Side-chain changes in a minibinder against 4-carboxymuconolactone decarboxylase

Our starting design is an 89-residue minibinder that rests its first two helices against a mostly helical surface of 4-carboxymuconolactone decarboxylase from Gammaproteobacteria. The structures and binding effects we'll discuss are all computed estimates, and it would take experiments to confirm them.

Here is the starting design: HESEEEVKRNFAEIRLFFQIMILESIFAGKATDDEVEVMFEFLEDEEATKALVSYARKNYTEEDLQEFANNASPLGKEIIEEFIEIYRQ

And here is the target: MQAWINEHGWGSTWQRDGLPRSTRSLVTIAMLVALKAPKELQGHIRGALNNGCTVSEIQEVLLHSSVYCGAPAAQEGFRAAQEVIDEWLKTR

Folding the sequences together gives this model.
């Protein structure tokens, strides 16, 4: 209980066993598209790639998000994602 | 690892799917003003617009598009009429 509280009450849900970190990264990407937070989105895309998500998985999340998030958010997210993924491909 | 060509192709396909959704919403009279503004910006990209026009030619006649324009709000009519001009080319 105390370790669970410290893990989730003070710092992060990221440490919980209920979802793998890679799955949490994909969920976070979808939410940040919806919130129109392109700077945070780029940071979490980098984190997702470092956590073992594939570019294809991230692209599928972006596609799926466009159905629910509305056109301006989806277009902003696509542009932000393309920029960071292009950079990552050059440097891997 | 995905190839750069595959990643680029996937983004182009995703973008086209997304723009078709906006176009259909515009035709149905359901698009928000923000969605219409996104379409105005999209139509400035000549190459991307060719794929969207191809879709429209397969699915609609010019008469269909004119009917959509006639039933639209003022902003919706403006974007559909601009699209018709491109469709005719």
């Amino acid at each position: 209980m105390q370790a669970w509280i410290n893990e989730h009450g003070w710092g992060s849900t990221w440490q919980r066993d209920g979802l793998p970190r890679s799955t949490r990264s994909l969920v976070t990407i979808a939410m940040l598209v919806a919130l129109k937070a392109p700077k945070e989105l780029q940071g979490h895309i980098r984190g997702a790639l470092n956590n073992g998500c594939t570019v294809s998985e991230i692209q599928e999340v972006l596609l799926h998000s466009s159905v629910y998030c509305g056109a301006p958010a989806a277009q902003e997210g696509f542009r932000a994602a393309q920029e960071v993924i292009d950079e990552w491909l050059k440097t891997r | 690892h995905e190839s750069e060509e595959e990643v680029k192709r996937n983004f182009a396909e995703i973008r086209l799917f997304f723009q078709i959704m906006i176009l259909e919403s515009i035709f149905a009279g359901k698009a928000t003003d923000d969605e219409v503004e996104v379409m105005f910006e999209f139509l400035e990209d000549e190459e991307a617009t060719k794929a969207l026009v191809s879709y429209a030619r397969k699915n609609y006649t010019e008469e269909d598009l004119q009917e959509f324009a006639n039933n639209a709000s003022p902003l919706g009519k403006e974007i559909i009429e601009e699209f018709i001009e491109i469709y005719r080319q």

The binder's first helix supplies most of the interface. V7 lies against target V55 and L89, F11 and I14 cover the area around target Q59, and F18 reaches target S66, A71, A74 and F78. The second helix meets target A71 and P72, and its E41 forms a salt bridge with target R79. Each variant changes the best binder so far, which we'll call the incumbent.

We begin with F17M/Q19D, both in the first helix. F17 rests on target L63, while Q19 only grazes target Q75. For this variant, we'd expect binding to be weaker than the starting design's. No reliable bound arrangement emerges, so we have no new contacts to inspect and cannot say which change is responsible.

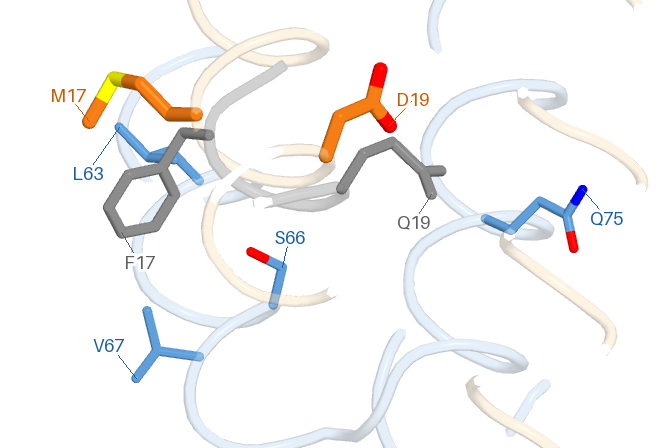
F17M/Q19D near target L63, S66, V67 and Q75, with old side chains in gray, new ones in orange and target residues in blue. Here and below, any dashes link polar atoms that lie close in one sampled model; the text follows the consensus of the predictions, so the two can differ.

Next is V7S/I14W. V7 touches target V55 and L89 and hydrogen-bonds through its backbone to Q59, while I14 sits against target Q59, L63 and F78. Should the pair be adopted, the target is predicted to be held far more weakly. Again the binder cannot be placed with confidence. Serine may give up nonpolar contact, and tryptophan may be too large for its site.

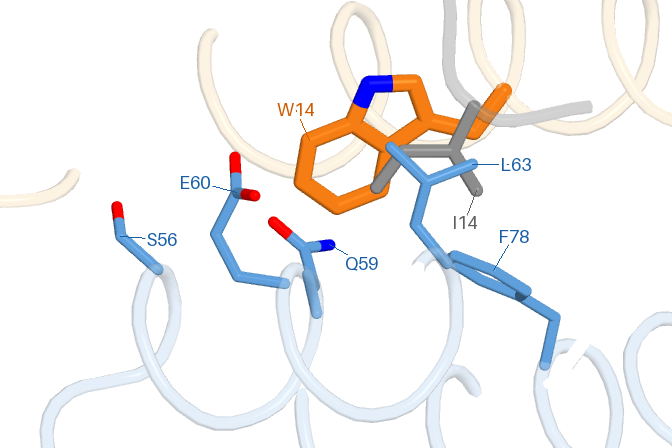
I14W beside target S56, Q59, E60, L63 and F78.

F17T replaces the ring lying on target L63 with a small polar side chain. With this change, predicted affinity stays about where it was. Threonine still reaches L63, suggesting that the ring is dispensable. The starting design remains the incumbent.

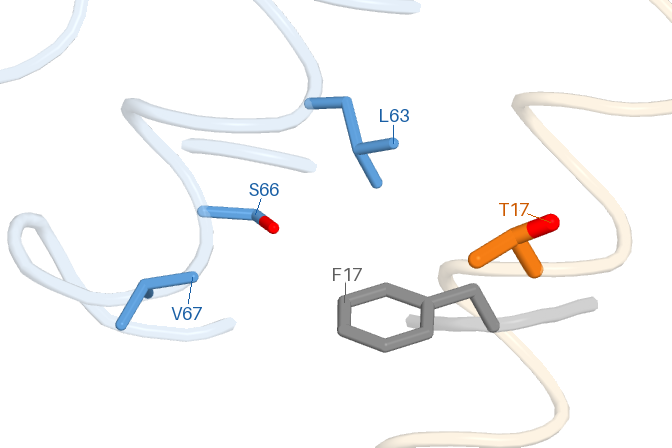
F17T beside target L63, S66 and V67.

E4D shortens an acid early in the first helix, where glutamate just brushes target L89. Computed affinity turns out essentially unchanged. Aspartate contacts L89 and forms a salt bridge with target R92, but binder E2 no longer rests against target V55. An exposed salt bridge competes with water, which may be why it earns so little, and we keep E4.

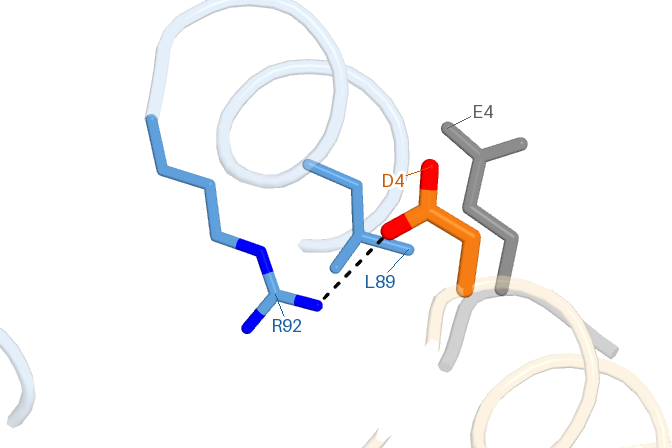
E4D with target L89 and R92.

H1D puts an acid at the binder's very tip, where histidine hardly meets target R92. Here we'd expect binding on par with the incumbent's. Aspartate is just as marginal, probably too loosely placed to profit from the opposite charge, so H1 stays.

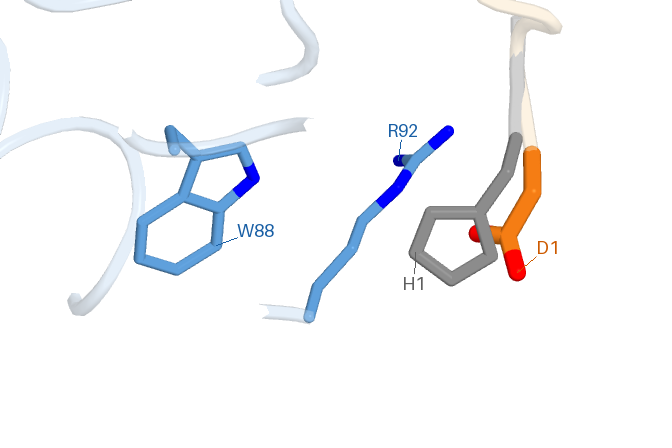
H1D with target W88 and R92.

In the second helix, E35D shortens a glutamate that leans on target A71. Should we adopt it, the target is expected to be held more tightly. Aspartate keeps that contact and adds a hydrogen bond to the A71 backbone, while binder M21 settles against target S66. The shorter side chain plausibly puts its carboxylate just where the backbone can donate to it. This variant becomes the incumbent.

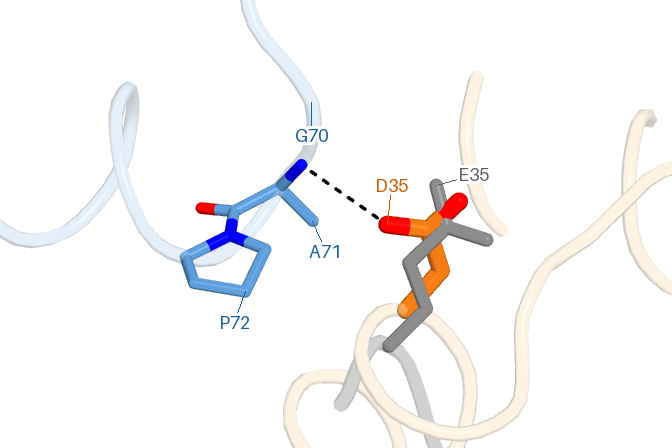
E35D beside target G70, A71 and P72.

S3Y sits in the binder's opening loop, where serine only skims target R92. With tyrosine there, modelled affinity falls. The ring reaches target V55 and L89, but binder E2 loses its contact with V55 and its hydrogen bonds to the backbone of target V55 and S56. The new contacts apparently don't repay the disturbance to the loop.

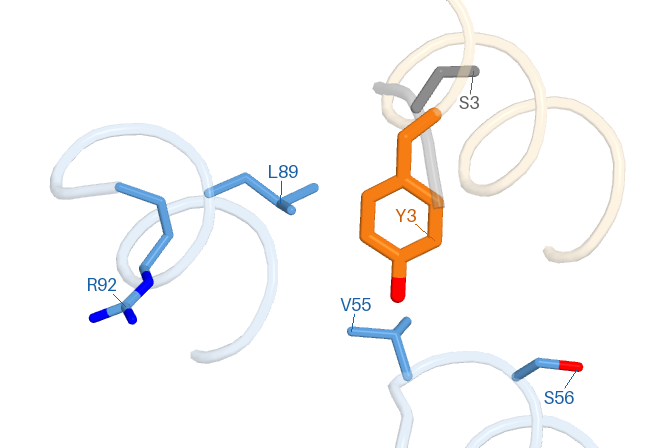
S3Y among target V55, S56, L89 and R92.

Now take E2N/I22M. E2 hydrogen-bonds to target T54, V55, S56 and R92, and I22, in the first helix, touches target A71. Predicted affinity following these changes comes out lower. Asparagine retains only a bond to the S56 backbone, while methionine still meets A71. The thinner network is a likely cause, though the two changes aren't separated.

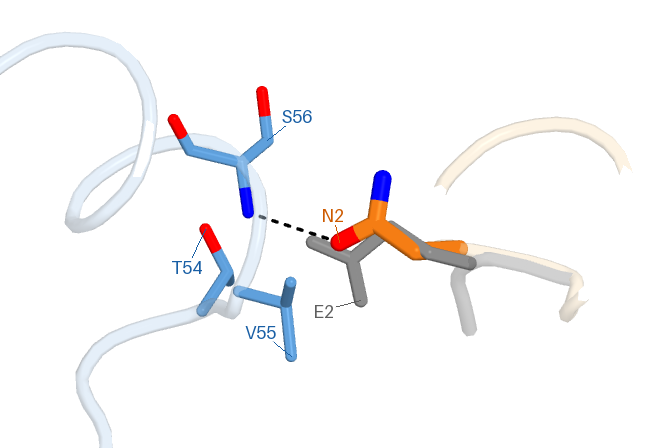
E2N beside target T54, V55 and S56.

I14T/I22V trims two isoleucines, the first lying against target Q59, L63 and F78, the second against target A71. For this variant, we'd expect much stronger binding than the incumbent's. T14 keeps those neighbours and adds a hydrogen bond to Q59, while V22 draws back from A71. Binder E4 and K8 now meet target L89, and F11 meets target F78, although E2 loses some of its hold. Threonine may suit this partly polar site because it offers both a methyl and a hydroxyl. The credit belongs to the pair, however, and we carry both forward.

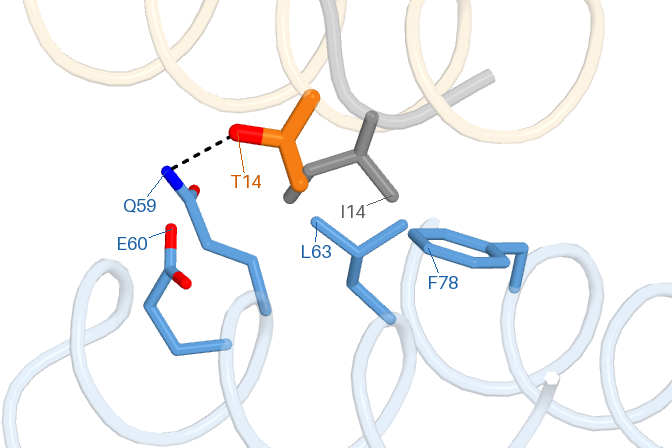
I14T among target Q59, E60, L63 and F78.

F17W/D35L enlarges the ring on target L63 and replaces the aspartate bonded to the backbone of target A71. Should both be adopted, the predicted hold on the target weakens. Tryptophan still lies on L63, but leucine scarcely reaches A71. Its side chain cannot hydrogen-bond, so the result fits our reading of E35D, though tryptophan may contribute.

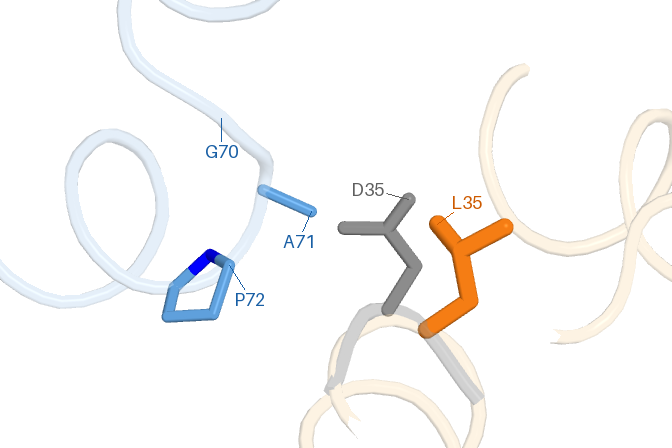
D35L beside target G70, A71 and P72.

In E4Y/N10E, we change E4, which rests on target L89, and N10, whose backbone bonds to target Q59. With this pair, computed affinity drops. Tyrosine keeps the L89 contact, while E10 loses the bond and only grazes Q59. Either the bulky ring or the looser fit at Q59 could be responsible.

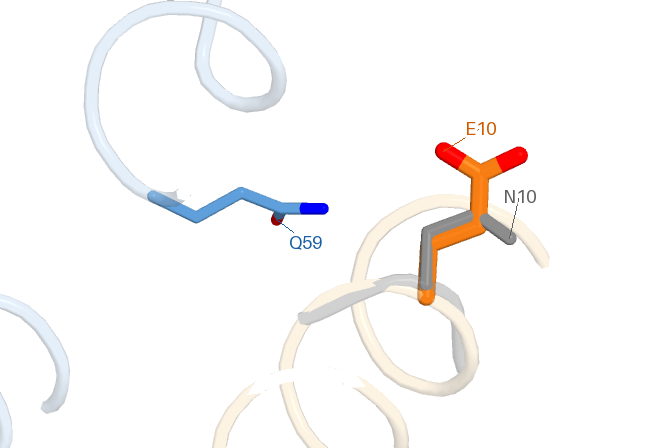
N10E beside target Q59.

N10L/D34G replaces the same Q59-bonded asparagine, along with a second-helix aspartate that brushes target P72. Predicted affinity turns out lower. Leucine makes only glancing contact with target S56 and Q59, without the bond, and glycine stays marginal at P72. Position 10 may prefer asparagine, but glycine could also destabilize its helix.

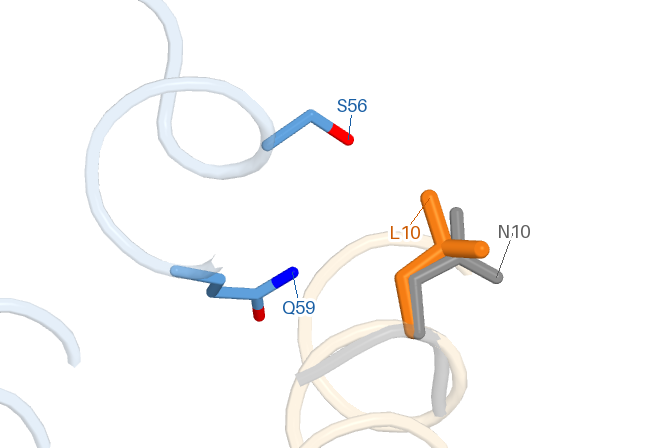
N10L with target S56 and Q59.

M21Q/V22T makes two first-helix residues polar. M21 lightly touches target L63, S66 and V67, and V22 lightly touches target A71. We'd expect this variant to bind far more weakly than the incumbent. Glutamine gains a hydrogen bond to S66 and threonine remains at the fringe of A71, while binder T14 loses its bond to target Q59. Those contacts hardly explain so large a drop; perhaps the polar groups are costly to take out of water.

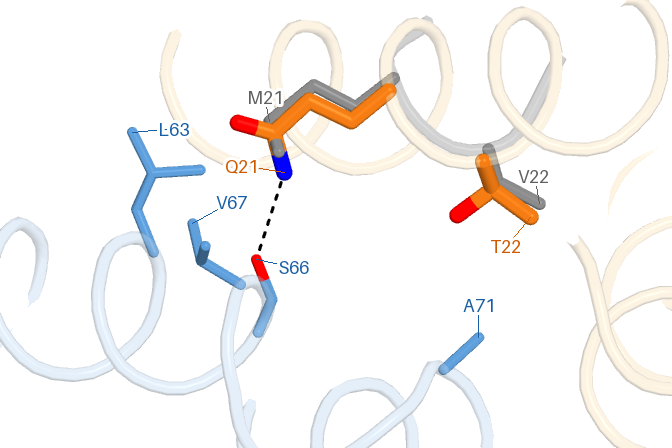
M21Q/V22T near target L63, S66, V67 and A71.

K8L/F17E changes the lysine on target L89 and the phenylalanine on target L63. Should we take both, the target is predicted to be held more tightly. Each new side chain keeps its predecessor's partner, and binder F11 gains contact with target V55. Leucine is a natural match for nonpolar L89, and glutamate may lay its carbon stem on L63 with its charge in water. We can't divide the credit, and the pair joins the incumbent.

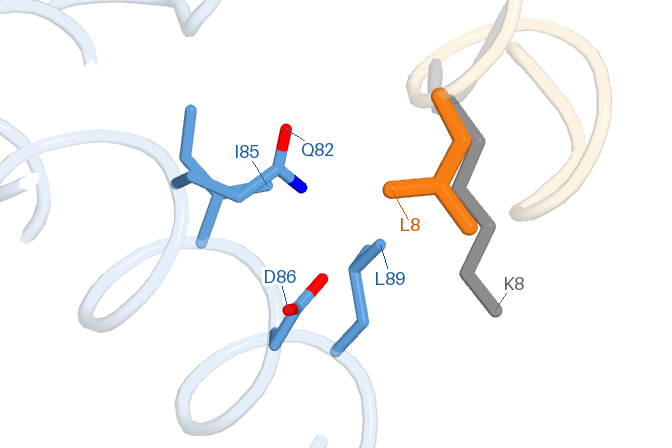
K8L near target Q82, I85, D86 and L89.

F11V shrinks a side chain that spans target V55, Q59, F78, A81, Q82 and I85. With valine, modelled affinity stays roughly level. Only Q59 and I85 remain in contact, and binder N10 and T14 lose their bonds to Q59. Meanwhile binder E2 re-engages target T54 and V55, which may compensate. We keep F11.

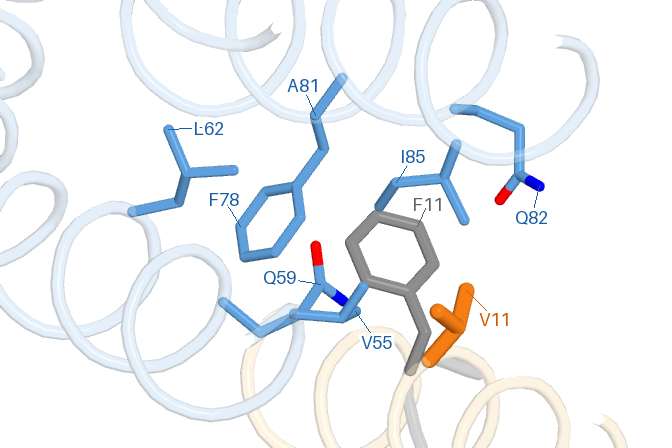
F11V among target V55, Q59, L62, F78, A81, Q82 and I85.

F42M replaces a second-helix ring that lies against target Q75. Computed affinity comes out about the same. Methionine makes the same contact, so either nonpolar side chain seems to serve, and the incumbent stands.

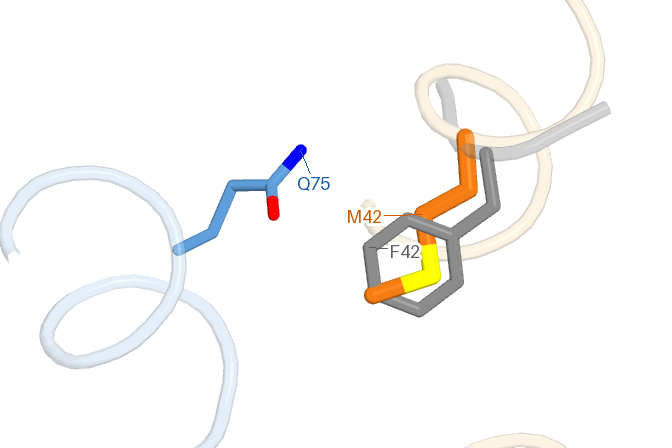
F42M beside target Q75.

Consider T14V/E17V. T14 bonds to target Q59 and touches L63 and F78, and E17 also rests on target L63. For this variant, we'd expect weaker binding than the incumbent's. Both valines keep those neighbours, but the bonds from binder positions 10 and 14 to Q59 disappear. Valine is nearly threonine's shape without the hydroxyl, which points to a role for that group, although losing the acid at 17 may matter too.

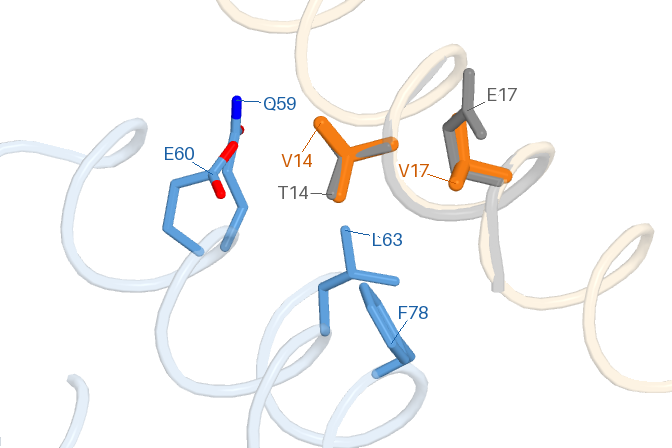
T14V/E17V near target Q59, E60, L63 and F78.

E4W puts a large ring where glutamate meets target L89. Should it be adopted, we predict a weaker hold on the target. Tryptophan touches L89, but binder V7 no longer does. The ring may crowd out its neighbour, and a dislike of bulk here would also fit the variant containing E4Y.

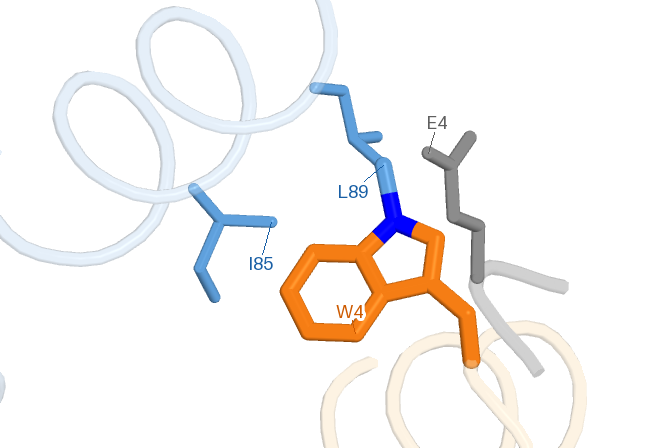
E4W with target I85 and L89.

M21L changes the methionine at the edge of target L63, S66 and V67. With leucine, predicted affinity stays about where it was. Leucine skims L63 and S66, binder V22 moves onto target A71, and F11 leaves target V55. Set beside M21Q/V22T, this suggests that staying nonpolar matters more here than exact shape. M21 is retained.

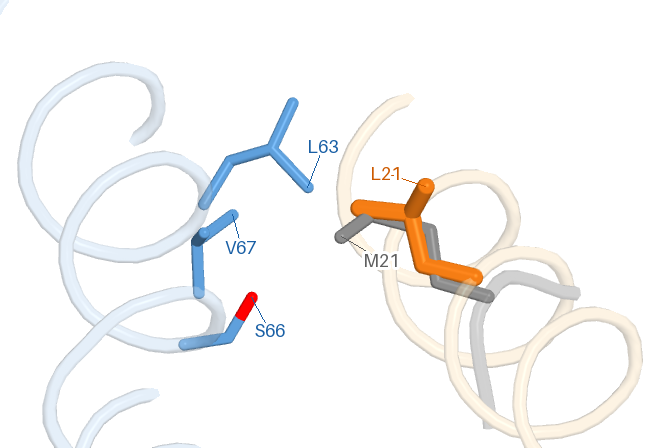
M21L beside target L63, S66 and V67.

The best design overall is therefore K8L/I14T/F17E/I22V/E35D. It is predicted to bind far more strongly than the start, and its interface is modelled with confidence.

Here is its sequence: HESEEEVLRNFAETRLEFQIMVLESIFAGKATDDDVEVMFEFLEDEEATKALVSYARKNYTEEDLQEFANNASPLGKEIIEEFIEIYRQ

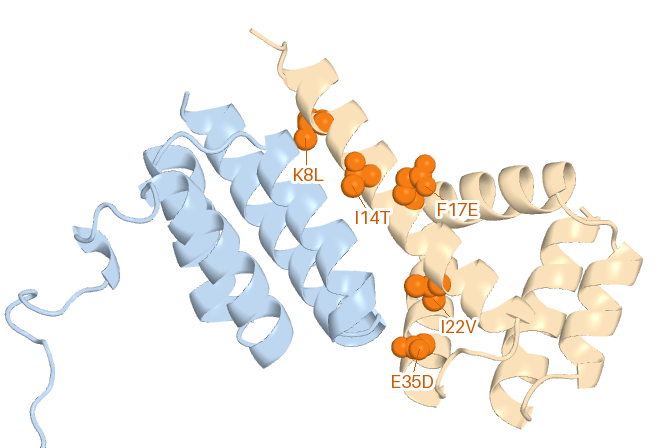
The whole final complex, with the target in pale blue, the binder in pale orange and the side chains that differ from the start as orange spheres.

So what does this target want from a binder? The predictions favor a first helix that lays nonpolar side chains along it: V7 and L8 at target L89, F11 among target V55, F78 and I85, and F18 across target A71, A74 and F78. Valine is tolerated at 11, and F18 is never varied here. In the second helix, V38 covers target A71 and P72, phenylalanine or methionine at 42 meets target Q75, and E41 pairs with target R79.

Among those contacts, the predictions favor short, well-placed polar groups. The clearest case is aspartate at 35, bonded to the backbone of target A71. Threonine at 14 and asparagine at 10, both engaging target Q59, are supported only by paired changes, as is glutamate at 17, a position that needs no ring.

They also favor keeping binder positions 21 and 22 nonpolar, and avoiding large aromatics at 3, 4 and probably 14. An extra hydrogen bond or salt bridge does not by itself raise predicted affinity, so each new contact has to be weighed against what the rest of the interface gives up.